Scientist: The target is a Roadblock/LAMTOR2 domain-containing protein from Labilithrix, with this sequence: MQERRKQRSGSRDEALRLLLESVLRRSEASSIAVVDEYGLVVGGAGDEHELDILGAVAEPAASGPMSEACEQLTNGTDVLSRAVSTAHGTMFLAALGERVPRMHEAARGIERIFAMTG

The starting minibinder is: NFILIFEKEDPEEEPTLKESSDGFKTAWHFLKDRGLTFDDFVGMLIVIYKDRVHITFTRADGSTLELTAPQ

Folding the sequences together gives this model.
Amino acid sequence: MQERRKQRSGSRDEALRLLLESVLRRSEASSIAVVDEYGLVVGGAGDEHELDILGAVAEPAASGPMSEACEQLTNGTDVLSRAVSTAHGTMFLAALGERVPRMHEAARGIERIFAMTG
Amino acid sequence: NFILIFEKEDPEEEPTLKESSDGFKTAWHFLKDRGLTFDDFVGMLIVIYKDRVHITFTRADGSTLELTAPQ
């Protein structure tokens, strides 16, 4: 972890954590994450192992129909994923589950968080 | 009808979920860079080594596409 970048990103990390916890709490999902274009989970809520899965499937799941390879990795659990264009590049808001209410509002919150200066 | 297999160099060991997920990410980005998707294949074997991953994609006709990537 980069110490200076960790210090500057602290309020962004906290804001992201609070947003994702709030979204997950109202969702029919067991986990939710924001994943960057390299598959790094930059924030998440829910089980740690599920966040690893979301890091792997977020981009493929947002890019088209859910493939059988993704279904094998998720043990058939539904994945909801959408791309979010941010100041730091394309991110993916992804969840393991059936429903994330007001997902467009969550995506806009993520855009604002990544527009923050630390 | 898709066969996904994860193995470690030592067959007595099981990969962790993190190791498997990282191998899967590598496989996806490799295919994406070549204009392919998982739907072009009927299976994928990911063998995890200490400092690299070896991935074999198998097509319906039995032909393969392989890569080795650092971890």

Colleague: Every structure and outcome here reflects a computed prediction of the interface, not a laboratory measurement.

Scientist: In the first round, does the binder mutation p.Ser20Met disrupt association with the target?

Colleague: No, predicted association is about the same. Neither serine nor methionine makes steady target contact from this spot in helix 1, so the added hydrophobic surface seems to go unused. The starting design remains the template, the best design so far, on which each round builds.

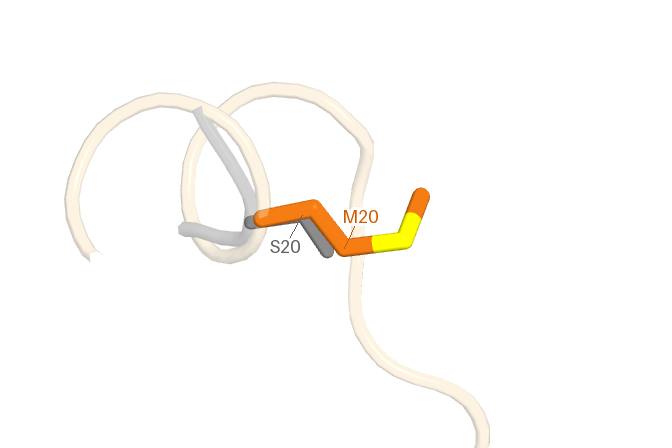
Close-up of p.Ser20Met, with the old side chain gray and the new one orange; target residues, blue in close-ups, are too distant to appear here. Each close-up shows one of several predicted models, with close polar atoms joined by dashes; a bond that most other predictions lack is treated as absent in the text.

Scientist: Is the binder improved by p.Phe6Trp?

Colleague: It appears not; predicted binding worsens sharply. Phe6, on the binder's first strand, rests against target Leu73, and with tryptophan the binder cannot be placed reliably. Both side chains are aromatic, so the larger double ring may simply not fit.

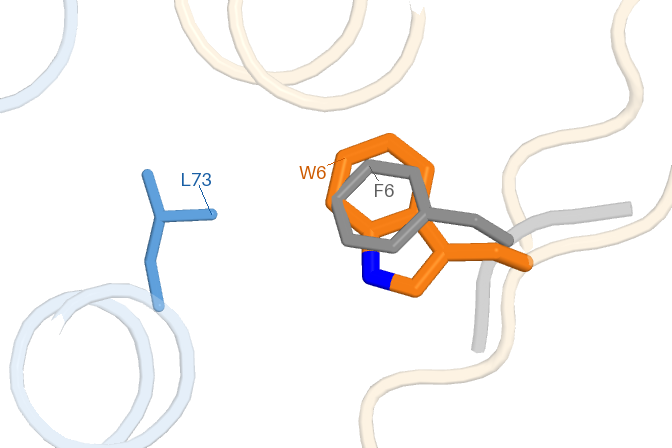
The p.Phe6Trp mutation beside target Leu73.

Scientist: Should p.Asp39Asn go into affinity maturation?

Colleague: It's optional; predicted binding is essentially unaffected, and the template stays. The binder's loop residue Asp39 only grazes target Ser67 and Glu68. Asparagine does likewise and also brushes target Pro65. Removing a negative charge near a glutamate could ease repulsion, but this contact is probably too marginal to matter.

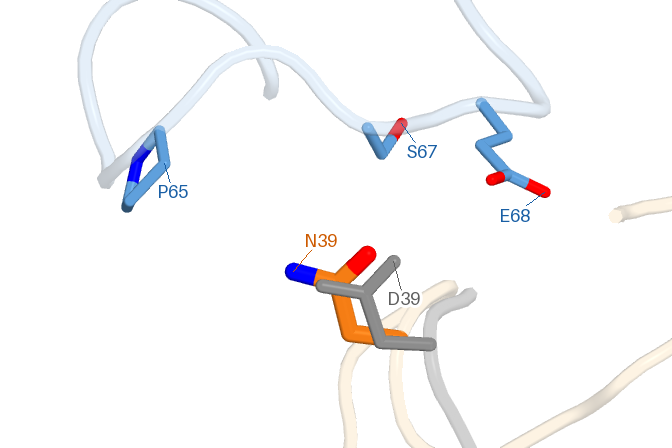
The p.Asp39Asn mutation with target Pro65, Ser67 and Glu68.

Scientist: Would I regret ordering p.Phe6Ile/p.Phe24Leu/p.Phe38Leu?

Colleague: Probably; modelled binding gets far worse. In the template, Phe6 meets target Leu73, Phe24 in helix 1 nestles among target Ala56, Ala69, Cys70 and Leu73, and Phe38 in a loop covers target Ser67 and Ala69. The variant has no dependable binding arrangement. The replacements are hydrophobic but smaller, suggesting that size and shape matter, though no single mutation can be blamed.

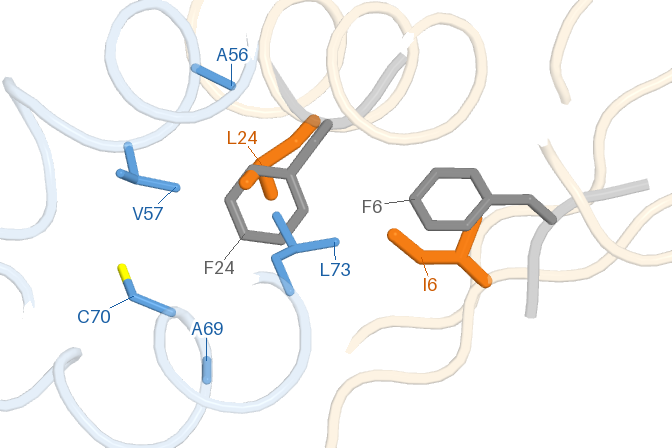
The p.Phe24Leu and p.Phe6Ile mutations with target Ala56, Val57, Ala69, Cys70 and Leu73.

Scientist: Might the p.Gly23Ala variant bind more poorly?

Colleague: No; binding is expected to be similar, so the template is unchanged. Alanine generally suits helices better than glycine, but neither steadily touches the target from this position in helix 1. Binder Leu4 loses its packing against target Leu73 at no apparent cost.

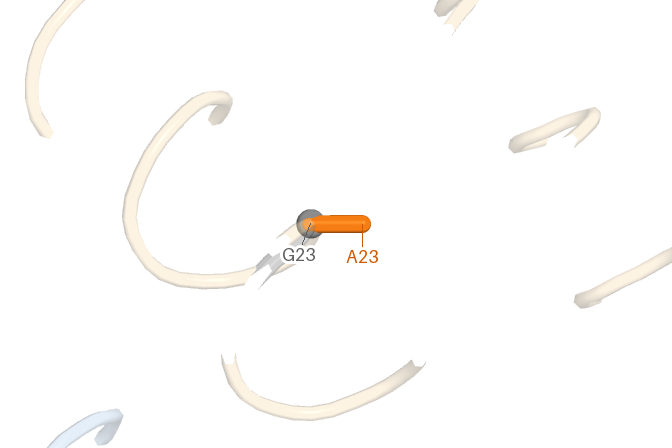
The p.Gly23Ala mutation, with no target residue near enough to draw.

Scientist: Does binding get worse or better with p.Phe24Thr?

Colleague: Much worse, by prediction. Binder Phe24 spans the hydrophobic patch of target Ala56, Ala69, Cys70 and Leu73, and with threonine no convincing complex emerges. A short, partly polar side chain presumably leaves that patch uncovered. Because this mutation comes alone, it marks Phe24 as a likely anchor.

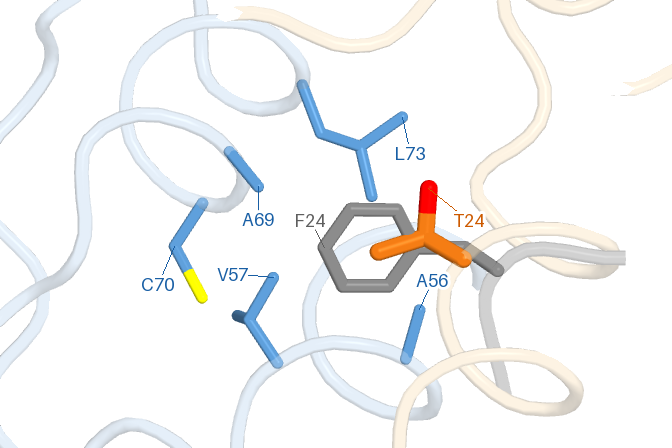
The p.Phe24Thr variant overlaid on the template's pose, with target Ala56, Val57, Ala69, Cys70 and Leu73.

Scientist: Does p.Lys18Asn/p.Ser21Phe/p.Lys32Tyr disrupt association?

Colleague: Yes, predicted association is severely disrupted. Along the template's helix 1, Lys18 and Ser21 lie against target Asp52, Ser21 hydrogen-bonds to its backbone, and Lys32 forms a salt bridge with target Glu59. The variant's placement is uncertain. Losing positive charges beside acidic residues could hurt, as could forcing a ring into serine's space, but this round cannot separate those effects.

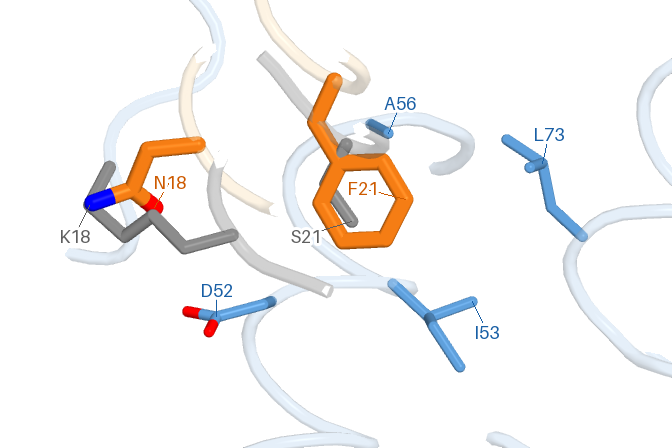
The p.Ser21Phe and p.Lys18Asn mutations with target Asp52, Ile53, Ala56 and Leu73.

Scientist: Does p.Leu45Lys make this a better binder?

Colleague: It appears so; predicted binding improves, and this becomes the template. Position 45, on the binder's second strand, has no steady target contact with either side chain, so the contacts don't explain the gain.

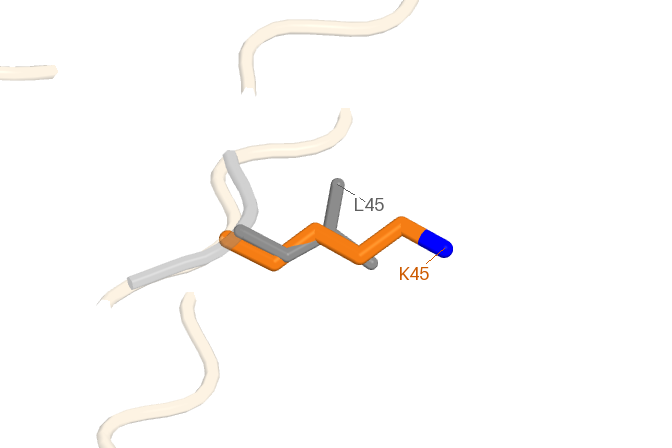
The p.Leu45Lys mutation, with no target residue within drawing distance.

Scientist: Is p.Ser63Thr worth including in affinity maturation?

Colleague: It's optional; computed binding hardly changes, and the template keeps serine. Threonine adds a methyl group on the binder's fourth strand, where neither residue consistently reaches the target.

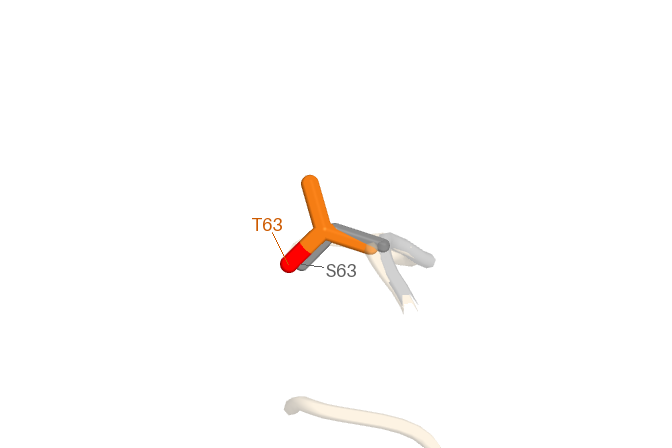
The p.Ser63Thr mutation, with no target residue close enough to show.

Scientist: Is p.Phe2Leu/p.Ile3Tyr/p.Ser21Glu something I'd regret ordering?

Colleague: Probably; predicted binding falls steeply. The template's loop residue Phe2 leans on target Glu68 and Ala69 and makes backbone hydrogen bonds to Glu68 and Gln72. Binder Ile3 skims target Gln72, while binder Ser21 sits against target Asp52. The variant finds no reliable position. Glutamate may repel that aspartate, although the other two mutations could also be responsible.

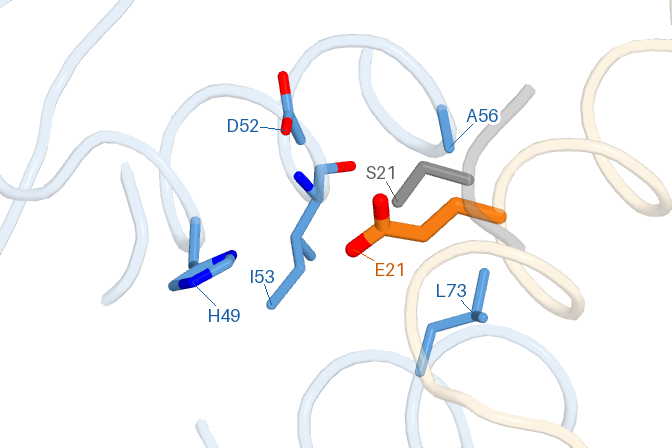
The p.Ser21Glu mutation with target His49, Asp52, Ile53, Ala56 and Leu73.

Scientist: Now that the template carries Lys45, might p.Asp39Asn make it bind more poorly?

Colleague: No; similar binding is expected again. Both side chains merely brush target Ser67 and Glu68, which supports the idea that this charge matters little. The template retains Asp39.

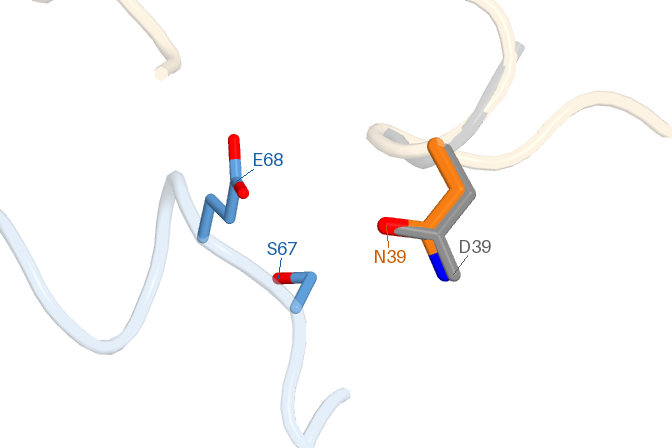
The p.Asp39Asn mutation with target Ser67 and Glu68.

Scientist: Can you tell me whether binding gets worse or better with p.Asn1Ser/p.Ile3Asn/p.Thr26Val?

Colleague: Better, according to the prediction, and all three enter the template. Before and after, binder position 1 at the chain's tip grazes target Glu68, position 3 on the first strand grazes target Gln72, and position 26 in helix 1 makes no steady target contact. These contacts don't account for the improvement, and no one mutation can take the credit.

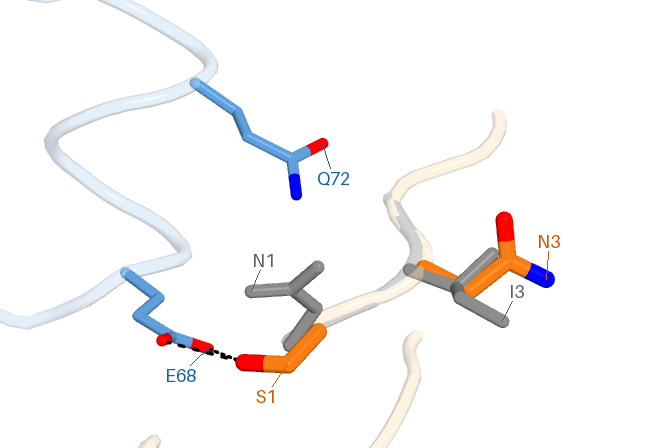
The p.Asn1Ser and p.Ile3Asn mutations with target Glu68 and Gln72.

Scientist: Is association disrupted by p.Asn3Thr/p.Leu4His/p.His29Met?

Colleague: Yes, modelled association is far weaker. On the binder's first strand, Thr3 loses a faint touch with target Gln72. His4 keeps leucine's packing against Gln72, adds packing against target Ala69, and hydrogen-bonds to both. In helix 1, however, His29 lies against target Tyr38 and hydrogen-bonds to target Glu59 and the Glu37 backbone, whereas methionine only skims Glu37 and Tyr38.

Elsewhere, binder Trp28 gains a hydrogen bond to target Glu59, but binder Phe2 loses its bond to Gln72, and binder Lys18 comes off target Asp52. The losses may outweigh the gains, so new hydrogen bonds alone are a poor guide.

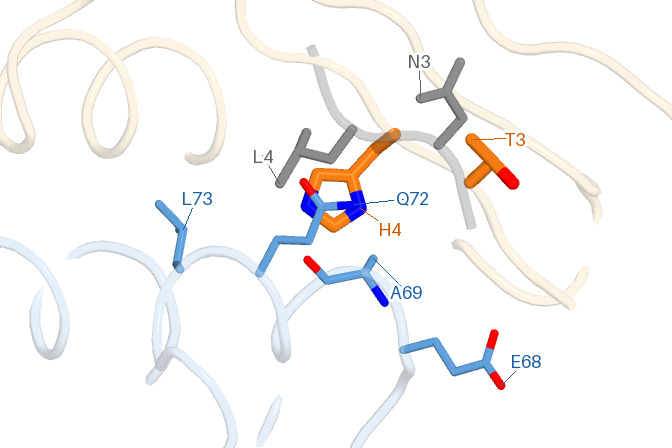
The p.Leu4His and p.Asn3Thr mutations with target Glu68, Ala69, Gln72 and Leu73.

Scientist: Is the binder improved by p.Phe2Thr?

Colleague: It appears not; predicted binding worsens. Threonine keeps the backbone hydrogen bond to target Gln72, but loses the one to Glu68 and the packing against Glu68 and Ala69. Binder His29 also loses its bond to target Glu37, while binder Phe38 picks up target Pro60. The ring at position 2 probably both covers target surface and steadies the loop for backbone bonding.

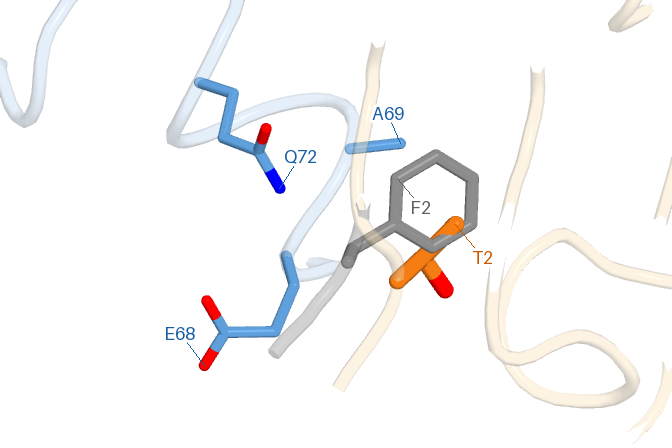
The p.Phe2Thr mutation with target Glu68, Ala69 and Gln72.

Scientist: Should p.Leu17Ile go into affinity maturation?

Colleague: Yes; it boosts predicted binding and joins the template. From helix 1, both residues press against target His49 and Ile53. Isoleucine branches closer to the backbone and may fit there more snugly, but the unchanged contacts don't settle the reason.

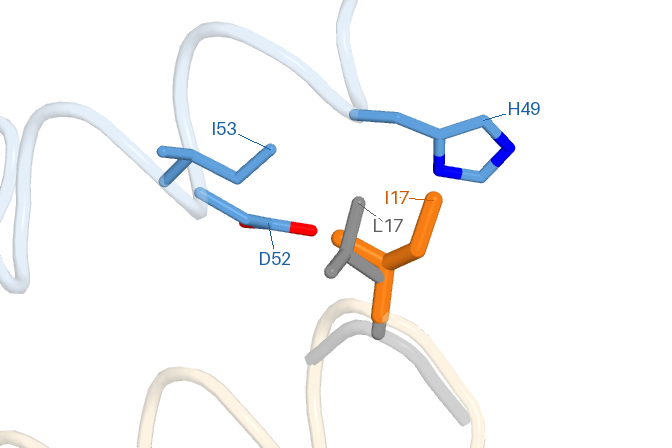
The p.Leu17Ile mutation with target His49, Asp52 and Ile53.

Scientist: Binding-wise, would I regret ordering p.Glu14Ile/p.Ser20Gln/p.Gly23Ala?

Colleague: Not really; computed binding is about the same, and the template stands. Binder positions 14, in a loop, and 23 still lack steady target contact, while Gln20 now just reaches target Leu73. Binder Leu4 regains its packing against Leu73 as binder Phe38 loses target Ser67, changes that may offset each other.

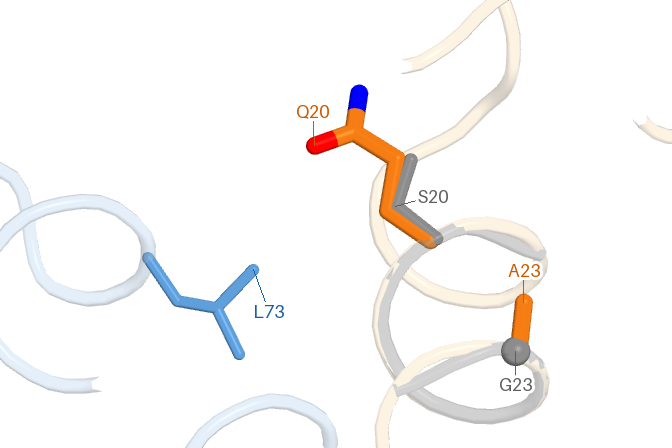
The p.Ser20Gln and p.Gly23Ala mutations with target Leu73.

Scientist: Might p.Phe24Asn/p.Lys25Glu/p.Asp39Asn be expected to bind more poorly?

Colleague: Yes, far poorer binding is expected. In the template, Phe24 fills the hydrophobic patch, and its neighbour Lys25 lies along target Gly39, Gly55 and Ala56, hydrogen-bonding to the Gly39 backbone. The variant yields no trustworthy complex. Since p.Asp39Asn is neutral alone, suspicion falls on the lost ring, as with p.Phe24Thr, and possibly on the charge reversal facing an acidic site.

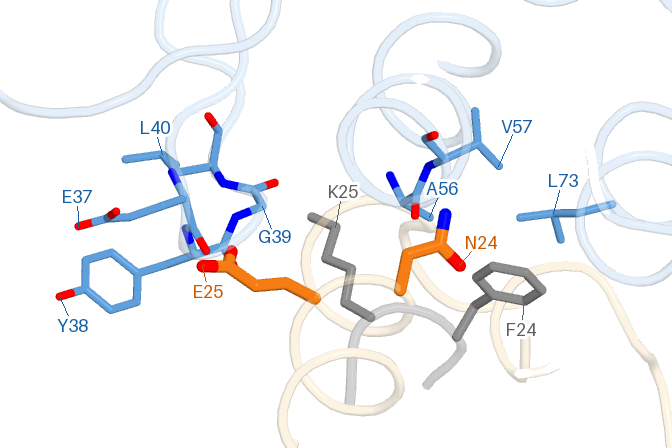
The p.Lys25Glu and p.Phe24Asn mutations overlaid on the template's pose, with target residues including Glu37, Tyr38, Gly39, Ala56 and Leu73.

Scientist: Is binding worse or better with p.Ile17Thr?

Colleague: Most likely neither, by prediction, so the template keeps Ile17. Threonine preserves the contacts with target His49 and Ile53, and binder Leu4 gains packing against target Leu73. Threonine branches like isoleucine, which suggests that shape matters more here than strong hydrophobicity.

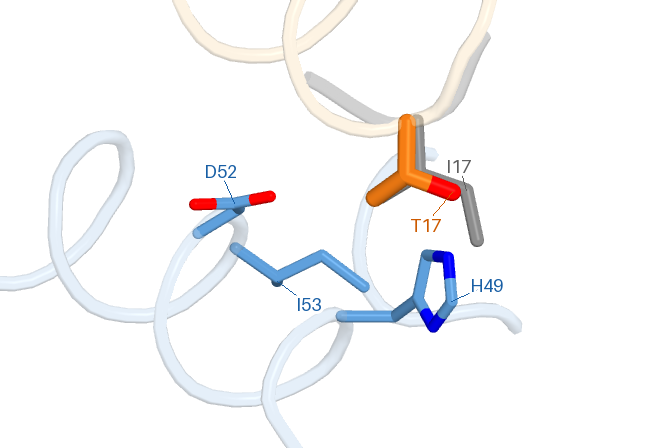
The p.Ile17Thr mutation with target His49, Asp52 and Ile53.

Scientist: Does p.Phe38Ile disrupt association?

Colleague: Yes, predicted association weakens. Binder Phe38 reaches from its loop onto target Pro60, Ser67 and Ala69, whereas isoleucine only grazes the latter two. Binder Trp28 also loses its packing against target Glu59 and Ser63, although binder His29 gains a hydrogen bond to Glu59. The ring's reach seems to help seat this whole region.

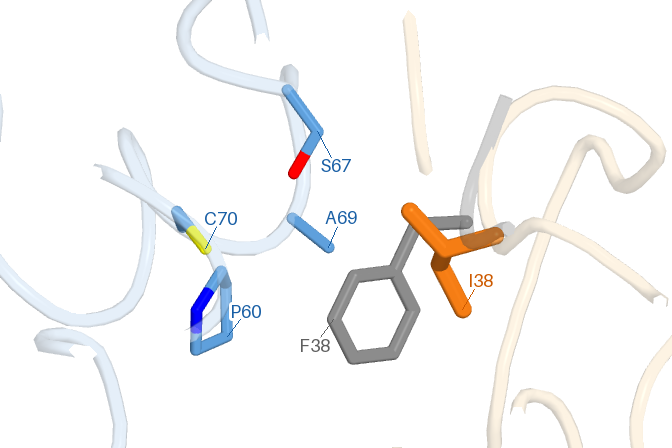
The p.Phe38Ile mutation with target Pro60, Ser67, Ala69 and Cys70.

Scientist: Which design is best overall?

Colleague: The template carrying p.Asn1Ser/p.Ile3Asn/p.Leu17Ile/p.Thr26Val/p.Leu45Lys. It is predicted to bind far better than the starting design, with a confidently modelled interface. Its sequence is: SFNLIFEKEDPEEEPTIKESSDGFKVAWHFLKDRGLTFDDFVGMKIVIYKDRVHITFTRADGSTLELTAPQ

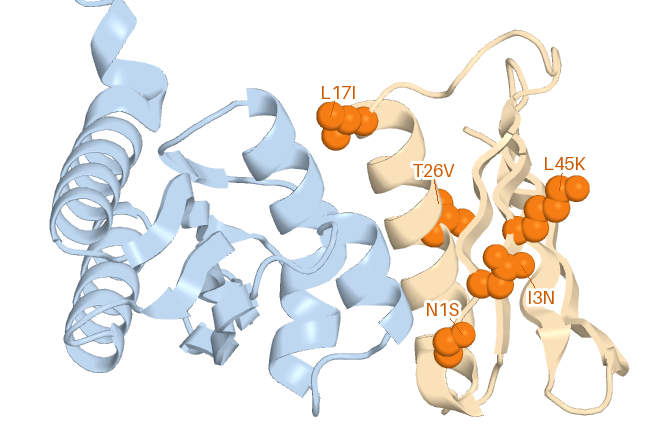
The whole final complex, with the target pale blue, the binder pale orange and the side chains that differ from the start as orange spheres.

Scientist: What does this target want from a binder?

Colleague: The predictions favor a set of well-fitted aromatic rings. Binder Phe24 covers target Ala56, Ala69, Cys70 and Leu73, supported by Phe2 at target Glu68 and Ala69, Phe6 at target Leu73, and Phe38 at target Pro60, Ser67 and Ala69. Binder Phe2 and Leu4 add backbone hydrogen bonds to target Gln72. At binder position 17, a side chain branched near the backbone, isoleucine or threonine, suits target His49 and Ile53.

The favored helix also keeps Lys18 and a small Ser21 at target Asp52, Lys25 at target Gly39, Trp28 over target Glu59, Pro60 and Ser63, His29 at target Tyr38, and Lys32 paired with target Glu59, though none of these is mutated alone.

The predictions disfavor small replacements for binder Phe2, Phe24 or Phe38, tryptophan at position 6 and, less certainly, bulk at 21 or added negative charge facing the target's acidic residues. They favor preserving the central contacts while exploring the edges and positions away from the interface, where many mutations are neutral but some improve predicted binding.